# Designing a minibinder against coenzyme PQQ synthesis protein D

The target is coenzyme PQQ synthesis protein D from Intestinibacter bartlettii, or possibly one domain of it. The binder is a helical protein of 85 residues.

Target: MWFNVIMKIKSGYIFRNIADQPMVIPVSDRIADFNGIISLNEAGAFLWRLLEPGAERDELISALLGEYDLSRTDAEKDVDDFIKILSERNVLENQ

Starting binder: NKEISKEIKEKILELLKDKNKEEQKEILLKLLKDDDITLKEFKIIMQIYYKLFGDDVDEYTEKVIDKKARYFKKKAKEKQKKQNQ

This is the structural model for those sequences.
């Protein structure tokens, strides 16, 4: 078994910039109510786009470090916080 | 709450019933342009639109959605400003 878990966004989400706000719109047959739309900040949108085809935790951290002026500790925290939010929203493929 | 959102969604889907895609797009556009829709209704209409037409995105409809989203964003800022006085 591979040591790094590949995390991937479930099918049924559409990413759009609307009114200069990155948004994720649930469109699957699993019903999302009006509170199902996810508004993302710039870093969140960056990570979301990497997670769409699938990514490992270290890939996300490395991408943040390459894109933003962050310490590794801060990048690790930002990635882990983002993954936690996505997991709580049940948007990651089966784990 | 979720029960109200489900009722709104079902009412909209009933308007779209037995319509072709072009008719459904026109109905959704009229709803998006309605000056009296709430933020909750706007989000539900937008979700239905992208579910039906996500891969066939019409530039005009996206401009309508963007304009309405900017309207609600502006209203939220005005409410926040009043609360901070």
């Amino acid at each position: 078994m591979w040591f790094n878990v590949i995390m991937k966004i479930k099918s049924g989400y559409i990413f759009r910039n609307i009114a200069d706000q990155p948004m994720v719109i649930p469109v699957s047959d699993r019903i999302a109510d009006f509170n199902g739309i996810i508004s993302l900040n710039e870093a969140g949108a960056f990570l979301w786009r990497l997670l769409e085809p699938g990514a490992e935790r270290d890939e996300l951290i490395s991408a943040l470090l390459g894109e933003y002026d962050l310490s590794r500790t801060d990048a690790e925290k930002d990635v882990d916080d983002f993954i936690k939010i996505l997991s709580e929203r049940n948007v990651l493929e089966n784990q | 709450n979720k029960e109200i959102s489900k009722e709104i969604k079902e009412k909209i889907l009933e308007l779209l019933k037995d319509k072709n895609k072009e008719e459904q797009k026109e109905i959704l556009l009229k709803l998006l342009k309605d000056d009296d829709i709430t933020l909750k209704e706007f989000k539900i209409i937008m979700q239905i639109y992208y579910k039906l037409f996500g891969d066939d995105v019409d530039e005009y409809t996206e401009k309508v959605i963007d304009k309405k989203a900017r309207y609600f964003k502006k209203k939220a800022k005005e409410k926040q400003k009043k609360q901070n006085q």

The target's site combines strands, bearing Ile14, Arg16, Ile18 and Ile25, with loops and a short helical stretch, bearing Ala19, Asp20, Ile31, Phe34 and Ile37. Each candidate is made from the best design so far, called the baseline, and compared with it. All structures and effects here come from computation, and none has been measured in the laboratory.

## K43R

Q: Binder Lys43, in helix 3, rests against target Phe34 and Ile37. What does arginine do there?

A: Predicted binding is about the same, so the baseline stays. Arg43 still touches Ile37 and hydrogen-bonds to its backbone, but leaves Phe34. The gain and loss may cancel.

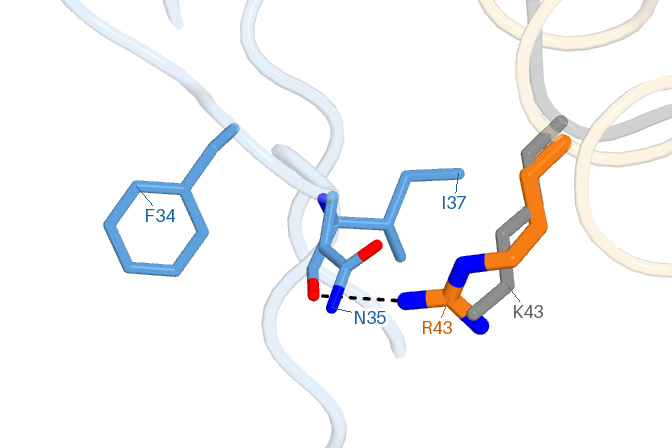
K43R beside target Phe34, Asn35 and Ile37, with the old side chain gray, the new one orange and the target's residues blue. These views use one predicted model apiece and draw its polar contacts as dashes; the text follows the consensus of the predictions, so the two can differ.

## L13E/K43H/A69G

Q: In the binder, Leu13 of helix 1 has no lasting target contact, Lys43 meets Phe34 and Ile37, and Ala69 of helix 4 grazes Ile18 and Ala19. What if all three change?

A: The set is expected to help and becomes the baseline. His43 keeps Ile37, Gly69 brushes Ala19, and Glu13 sits near the like charge of target Asp29. Elsewhere, binder Lys9 gains a salt bridge to Asp29 and Met46 reaches Ile37. These gains may explain the result, but no single substitution can take the credit.

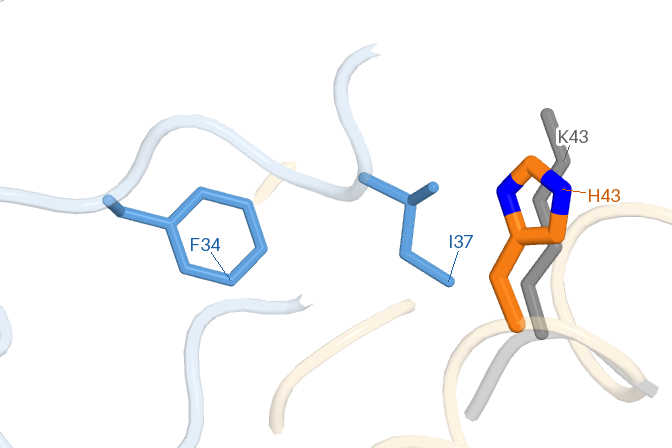
K43H with target Phe34 and Ile37.

## S5Y/Q47I/I65Q

Q: Binder Ser5 now has no steady partner. Gln47, in helix 3, touches target Ile25 and hydrogen-bonds to the Pro26 backbone, while Ile65, in helix 4, meets Ile18. How do these substitutions fare?

A: They are predicted to weaken binding greatly, and the binder cannot be placed reliably. Isoleucine cannot make Gln47's side-chain hydrogen bond, and glutamine is a polar partner for Ile18, so either could be responsible.

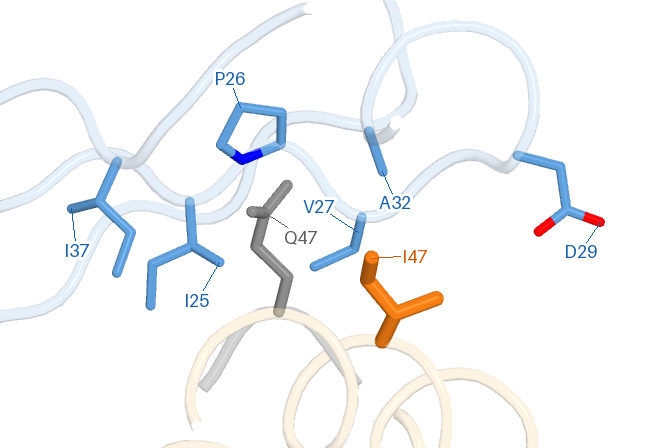
Q47I with target Ile25, Pro26, Val27 and Ile37 among its surroundings.

## I65G/D66F

Q: Binder Ile65 lies against target Ile18, and neighboring Asp66 hydrogen-bonds to the Ala19 backbone. What follows from glycine and phenylalanine?

A: The pair is expected to hurt badly, and no dependable binding arrangement emerges. Glycine removes a hydrophobic side chain and phenylalanine a hydrogen-bonding one, which probably loosens helix 4's hold.

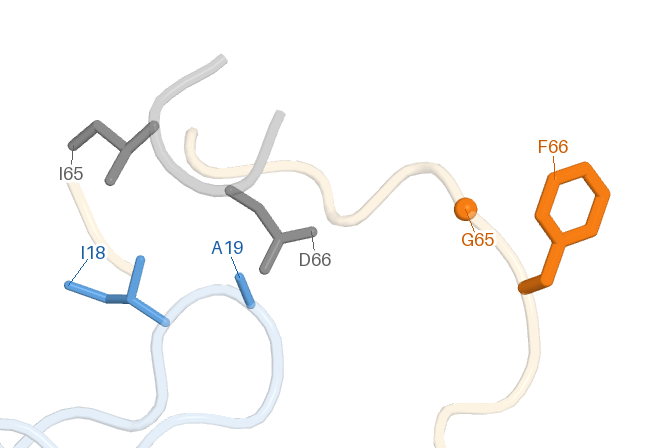
I65G/D66F laid onto the earlier design's pose, beside target Ile18 and Ala19.

## K2R/M46F

Q: Binder Lys2, in helix 1, makes no stable contact, while Met46, in helix 3, sits against target Ile18 and Ile37. What do arginine and phenylalanine bring?

A: Binding is predicted to weaken sharply. Arg2 skims target Asp33, Phe46 adds Ile25 to its partners, and binder Glu62 pairs with Arg16, while Lys9 and Glu13 lose their proximity to Asp29. These contacts do not explain so large a drop, though the rigid ring may fit poorly.

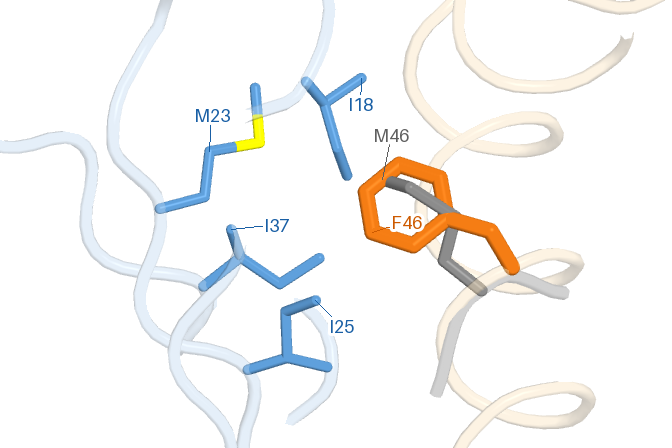
M46F with target Ile18, Met23, Ile25 and Ile37.

## D66V/R70E

Q: Binder Asp66 bonds to the target's Ala19 backbone. Arg70, a turn along helix 4, touches Ala19 and forms a salt bridge with Asp20. What happens with valine and glutamate?

A: This candidate is expected to hurt severely, and its placement on the target is uncertain. Valine cannot supply the hydrogen bond, and glutamate would likely repel Asp20.

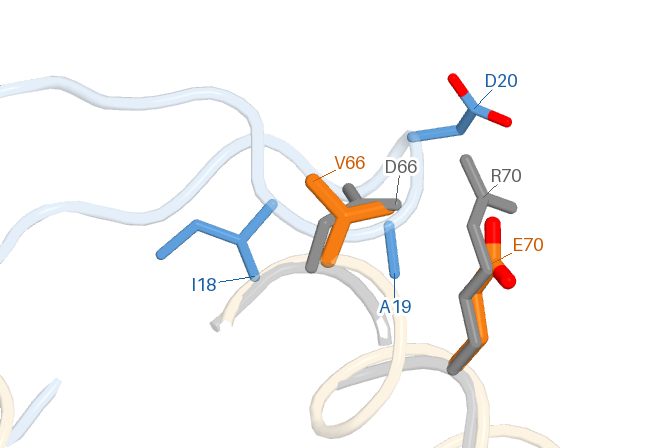
D66V/R70E laid onto the earlier design's pose, near target Ile18, Ala19 and Asp20.

## K51S

Q: Binder Lys51, in helix 3, lies along target Val27 and forms a salt bridge with Asp29. What does serine do?

A: It is predicted to strengthen binding and joins the baseline. Ser51 hydrogen-bonds to the target's Ser28 backbone. Binder Lys9 and Gln47 now reach Ile31, and Tyr50 reaches Ile14, while Lys9 and Glu13 leave Asp29 and Met46 leaves Ile37. The short side chain may let the surfaces settle together, outweighing the lost salt bridges.

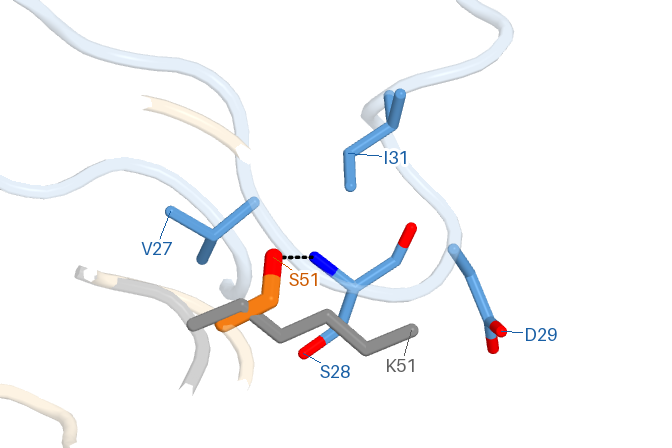
K51S with target Val27, Ser28, Asp29 and Ile31.

## K2V/Y50M/G69A

Q: Binder Lys2 lacks a steady partner, Tyr50 of helix 3 covers target Ile14, Arg16 and Ile25, and Gly69 grazes Ile18 and Ala19. How does this trio compare?

A: It is expected to hurt. Val2 finds Phe34, Ala69 remains marginal, and binder Gln47 gains contacts with Pro26 and Ile31. However, Met50 misses Ile14, and binder Asp55 loses a salt bridge to Arg16. Losing the broad ring is a plausible cause, though it is not isolated.

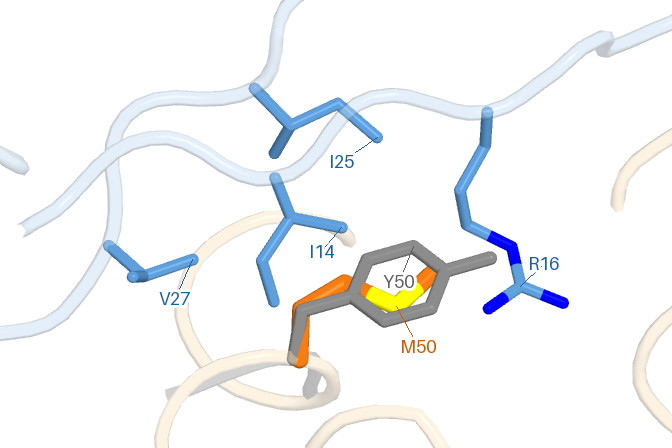
Y50M with target Ile14, Arg16, Ile25 and Val27.

## S51N/D55E/K73F

Q: Binder Ser51 and Lys73 bond to the target backbone at Ser28 and Ala19 respectively, and Asp55, in a loop, pairs with Arg16. What comes of replacing them?

A: A large weakening of binding is predicted. Asn51 keeps its bond and touches Ile31, Glu55 meets Ile14 and Arg16 without the salt bridge, and Phe73 touches Ala19 and Gln21 without the hydrogen bond. Binder Gln47 loses Ile31 and Tyr50 loses Ile14. The new packing apparently cannot repay these losses.

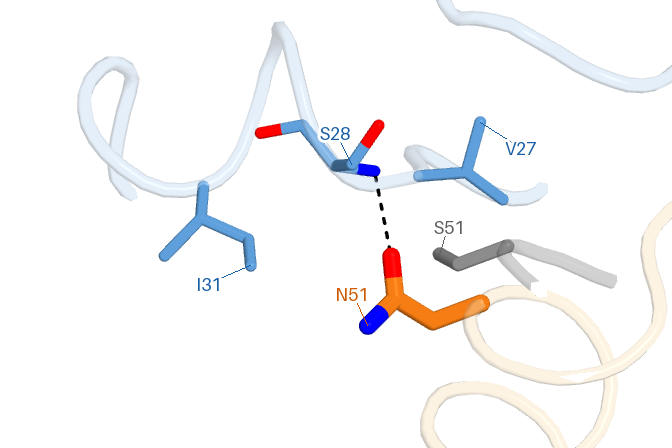
S51N with target Val27, Ser28 and Ile31.

## M46L

Q: Binder Met46 currently touches target Ile18. Does leucine change anything?

A: Little difference is expected, and the baseline keeps methionine. Leu46 meets Ile37 instead, seemingly an even exchange of hydrophobic partners.

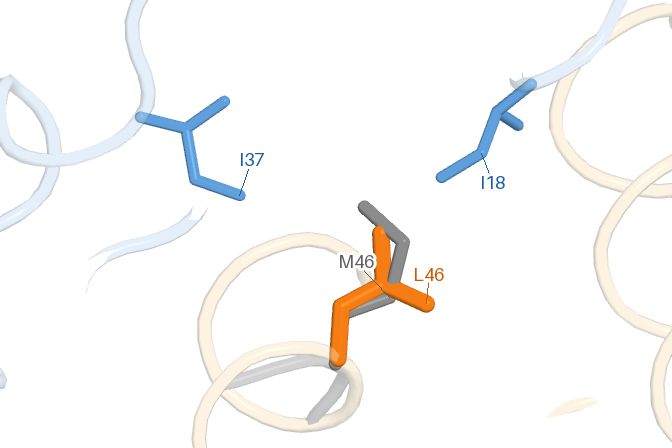
M46L with target Ile18 and Ile37.

## D66Q/Q83N

Q: Binder Asp66 bonds to the target's Ala19 backbone, while Gln83, late in helix 4, has no regular contact. What do glutamine and asparagine do?

A: Predicted binding hardly moves, and neither is kept. Gln66 bonds to the backbone of both Asn17 and Ala19, Asn83 stays uninvolved, and binder Asp55 loses its bridge to Arg16. Position 66 seems to need hydrogen bonding more than charge.

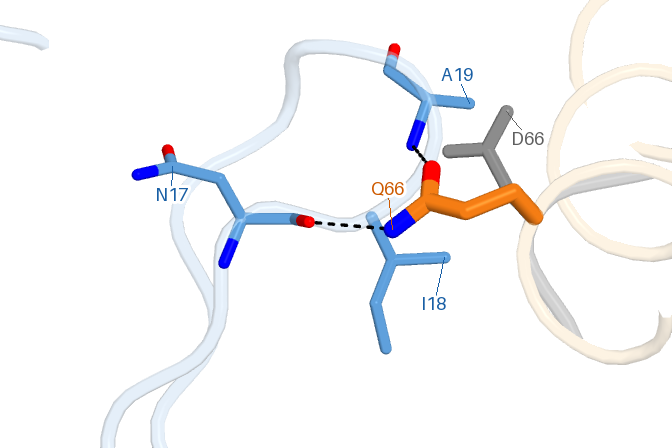
D66Q with target Asn17, Ile18 and Ala19.

## K9Y/M46L

Q: Binder Lys9, in helix 1, leans on target Ile31, and Met46 on Ile18. What if tyrosine and leucine arrive together?

A: The pair is predicted to strengthen binding, and both enter the baseline. Tyr9 spans Ile31 and Phe34, and Leu46 spans Ile18 and Ile37. Binder Lys2 also bonds to Asn35, Lys6 meets Phe34, and Gln47 meets Pro26. Since M46L alone is neutral, tyrosine probably drives the gain by covering the hydrophobic patch, perhaps with leucine's help.

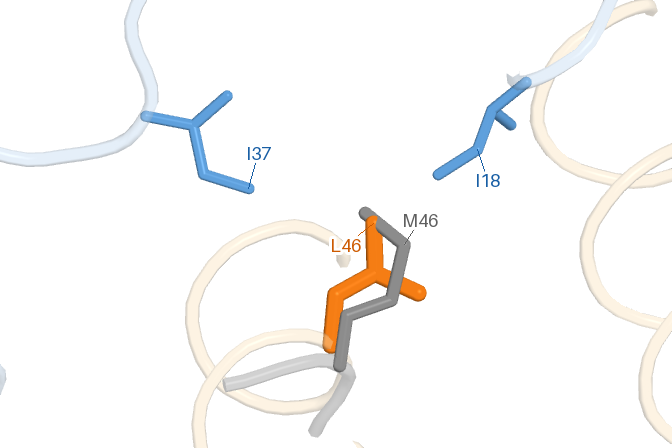
M46L with target Ile18 and Ile37.

## L46K/E62Y

Q: Binder Leu46 contacts target Ile18 and Ile37, and Glu62, in helix 4, forms a salt bridge with Arg16. How do lysine and tyrosine fare?

A: They are expected to hurt greatly. The binder takes up a different position, where neither new residue holds a steady contact. A charge among isoleucines and the loss of Arg16's partner could each disfavor the earlier arrangement.

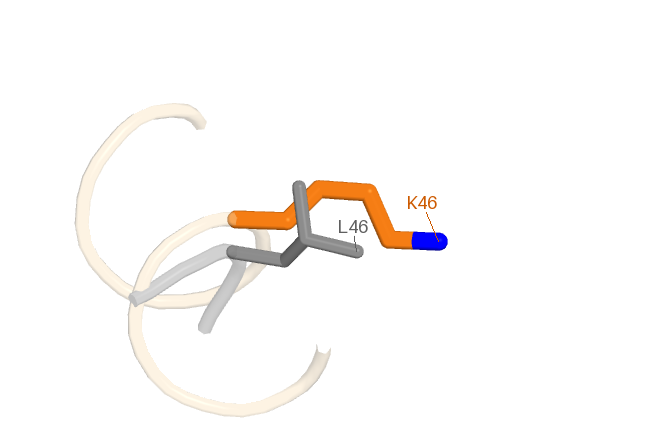
L46K, with the old binder laid onto the new pose and no target residue close enough to draw.

## I48L/Y50F

Q: Binder Ile48, in helix 3, only brushes target Ile31, while Tyr50 covers Ile14, Arg16 and Ile25. What do leucine and phenylalanine change?

A: The expected effect is neutral, so the baseline stands. Both keep their predecessors' contacts, and binder Asp55 gains contact with Ile14 and a backbone hydrogen bond to Arg16. The ring at position 50 appears to matter more than its hydroxyl.

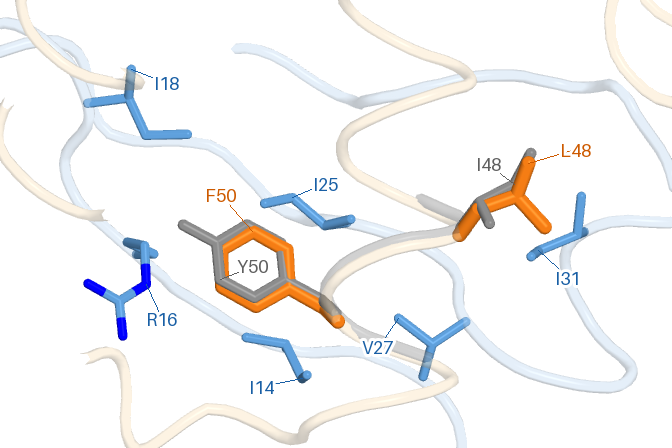
I48L/Y50F with target Ile14, Arg16, Ile25 and Ile31 among the nearby residues.

## D55E/E62R/D66L

Q: Binder Asp55 now just skims target Ile14 and Arg16, Glu62 pairs with Arg16, and Asp66 bonds to the Ala19 backbone. What results from changing all three?

A: Binding is predicted to weaken markedly. Glu55 and Arg62 make no lasting contact, Leu66 touches Ala19 without a hydrogen bond, and binder Gln47 loses Ile37. Reversing the charge facing Arg16 and removing the backbone bond are both likely costs.

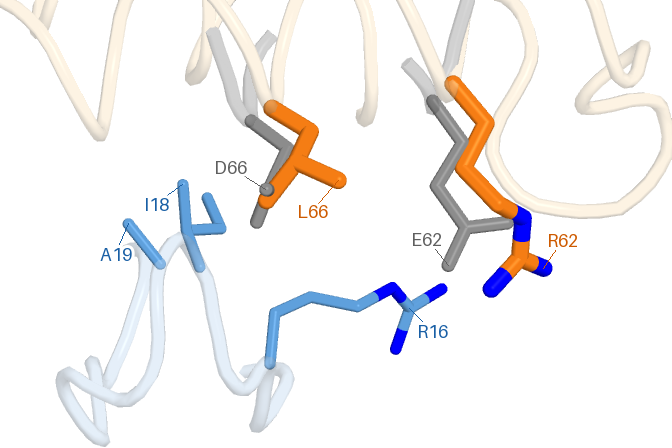
E62R/D66L with target Arg16, Ile18 and Ala19.

## I48R

Q: Binder Ile48 makes only glancing contact with target Ile31. What does arginine do here?

A: It is expected to hurt. Arg48 also just grazes Ile31, but binder Lys2 loses its bond to Asn35 and Gln47 loses Ile37. The effect seems indirect, with a long, charged side chain perhaps disturbing the surrounding fit.

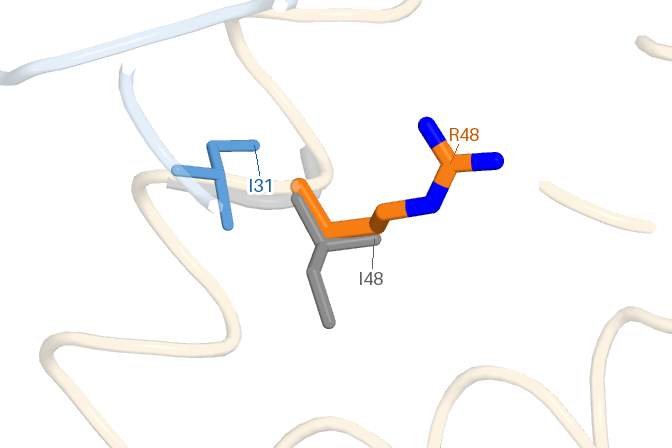
I48R beside target Ile31.

## Y9I/Q47T/Y50D

Q: Binder Tyr9 covers target Ile31 and Phe34, and Tyr50 covers Ile14, Arg16 and Ile25. Gln47 touches Ile25, Pro26, Ile31 and Ile37 and bonds to the Pro26 backbone. What do three smaller residues do?

A: They are predicted to weaken binding drastically, leaving no trustworthy placement. Removing both rings and shortening residue 47 probably strips away much of the central packing.

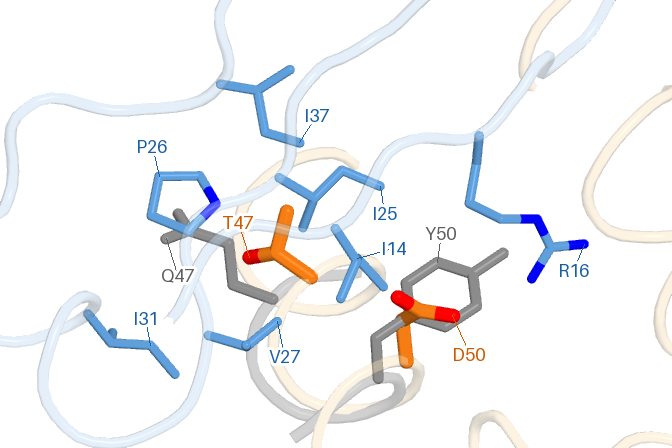
Q47T/Y50D laid onto the earlier design's pose, near target Ile14, Arg16, Ile25, Pro26, Ile31 and Ile37.

## The final design and what the target wants

The best design carries K9Y/L13E/K43H/M46L/K51S/A69G. It is predicted to bind far better than the starting design, with a confidently modelled interface.

Final binder: NKEISKEIYEKIEELLKDKNKEEQKEILLKLLKDDDITLKEFHIILQIYYSLFGDDVDEYTEKVIDKKGRYFKKKAKEKQKKQNQ

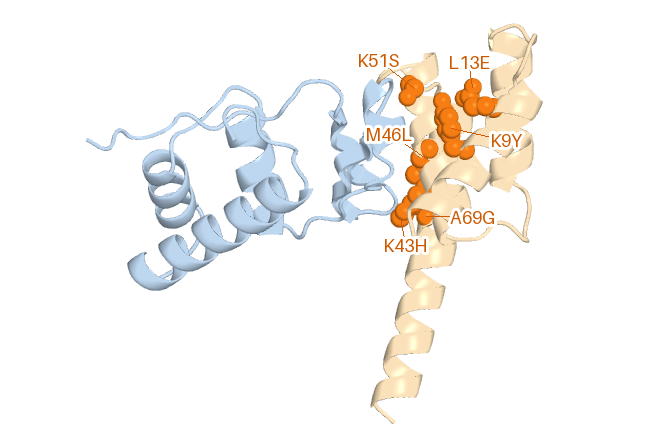
The whole final complex, with the target pale blue, the binder pale orange and side chains that differ from the start as orange spheres.

The predictions favor a binder that covers the target's hydrophobic side chains while bonding to its backbone. In helix 3, that means leucine or methionine at 46 near Ile18 and Ile37, glutamine at 47 for the Pro26 backbone, an aromatic ring at 50 over Ile14, Arg16 and Ile25, and a small serine at 51 for the Ser28 backbone. In helix 1, they favor tyrosine at 9 against Ile31 and Phe34.

In the binder's helix 4, the favored pattern is Glu62 opposite target Arg16, Ile65 against Ile18, and Arg70 opposite Asp20, with aspartate or glutamine at 66 and lysine at 73 bonding to the Ala19 backbone.

The predictions disfavor arginine at binder position 48. They also argue against charge reversals at 62 or 70, hydrophobic replacements at 47, 66 or 73, lysine or phenylalanine at 46, and loss of the ring at 50 or the isoleucine at 65. Those warnings are less certain, because each of these changes comes with other substitutions.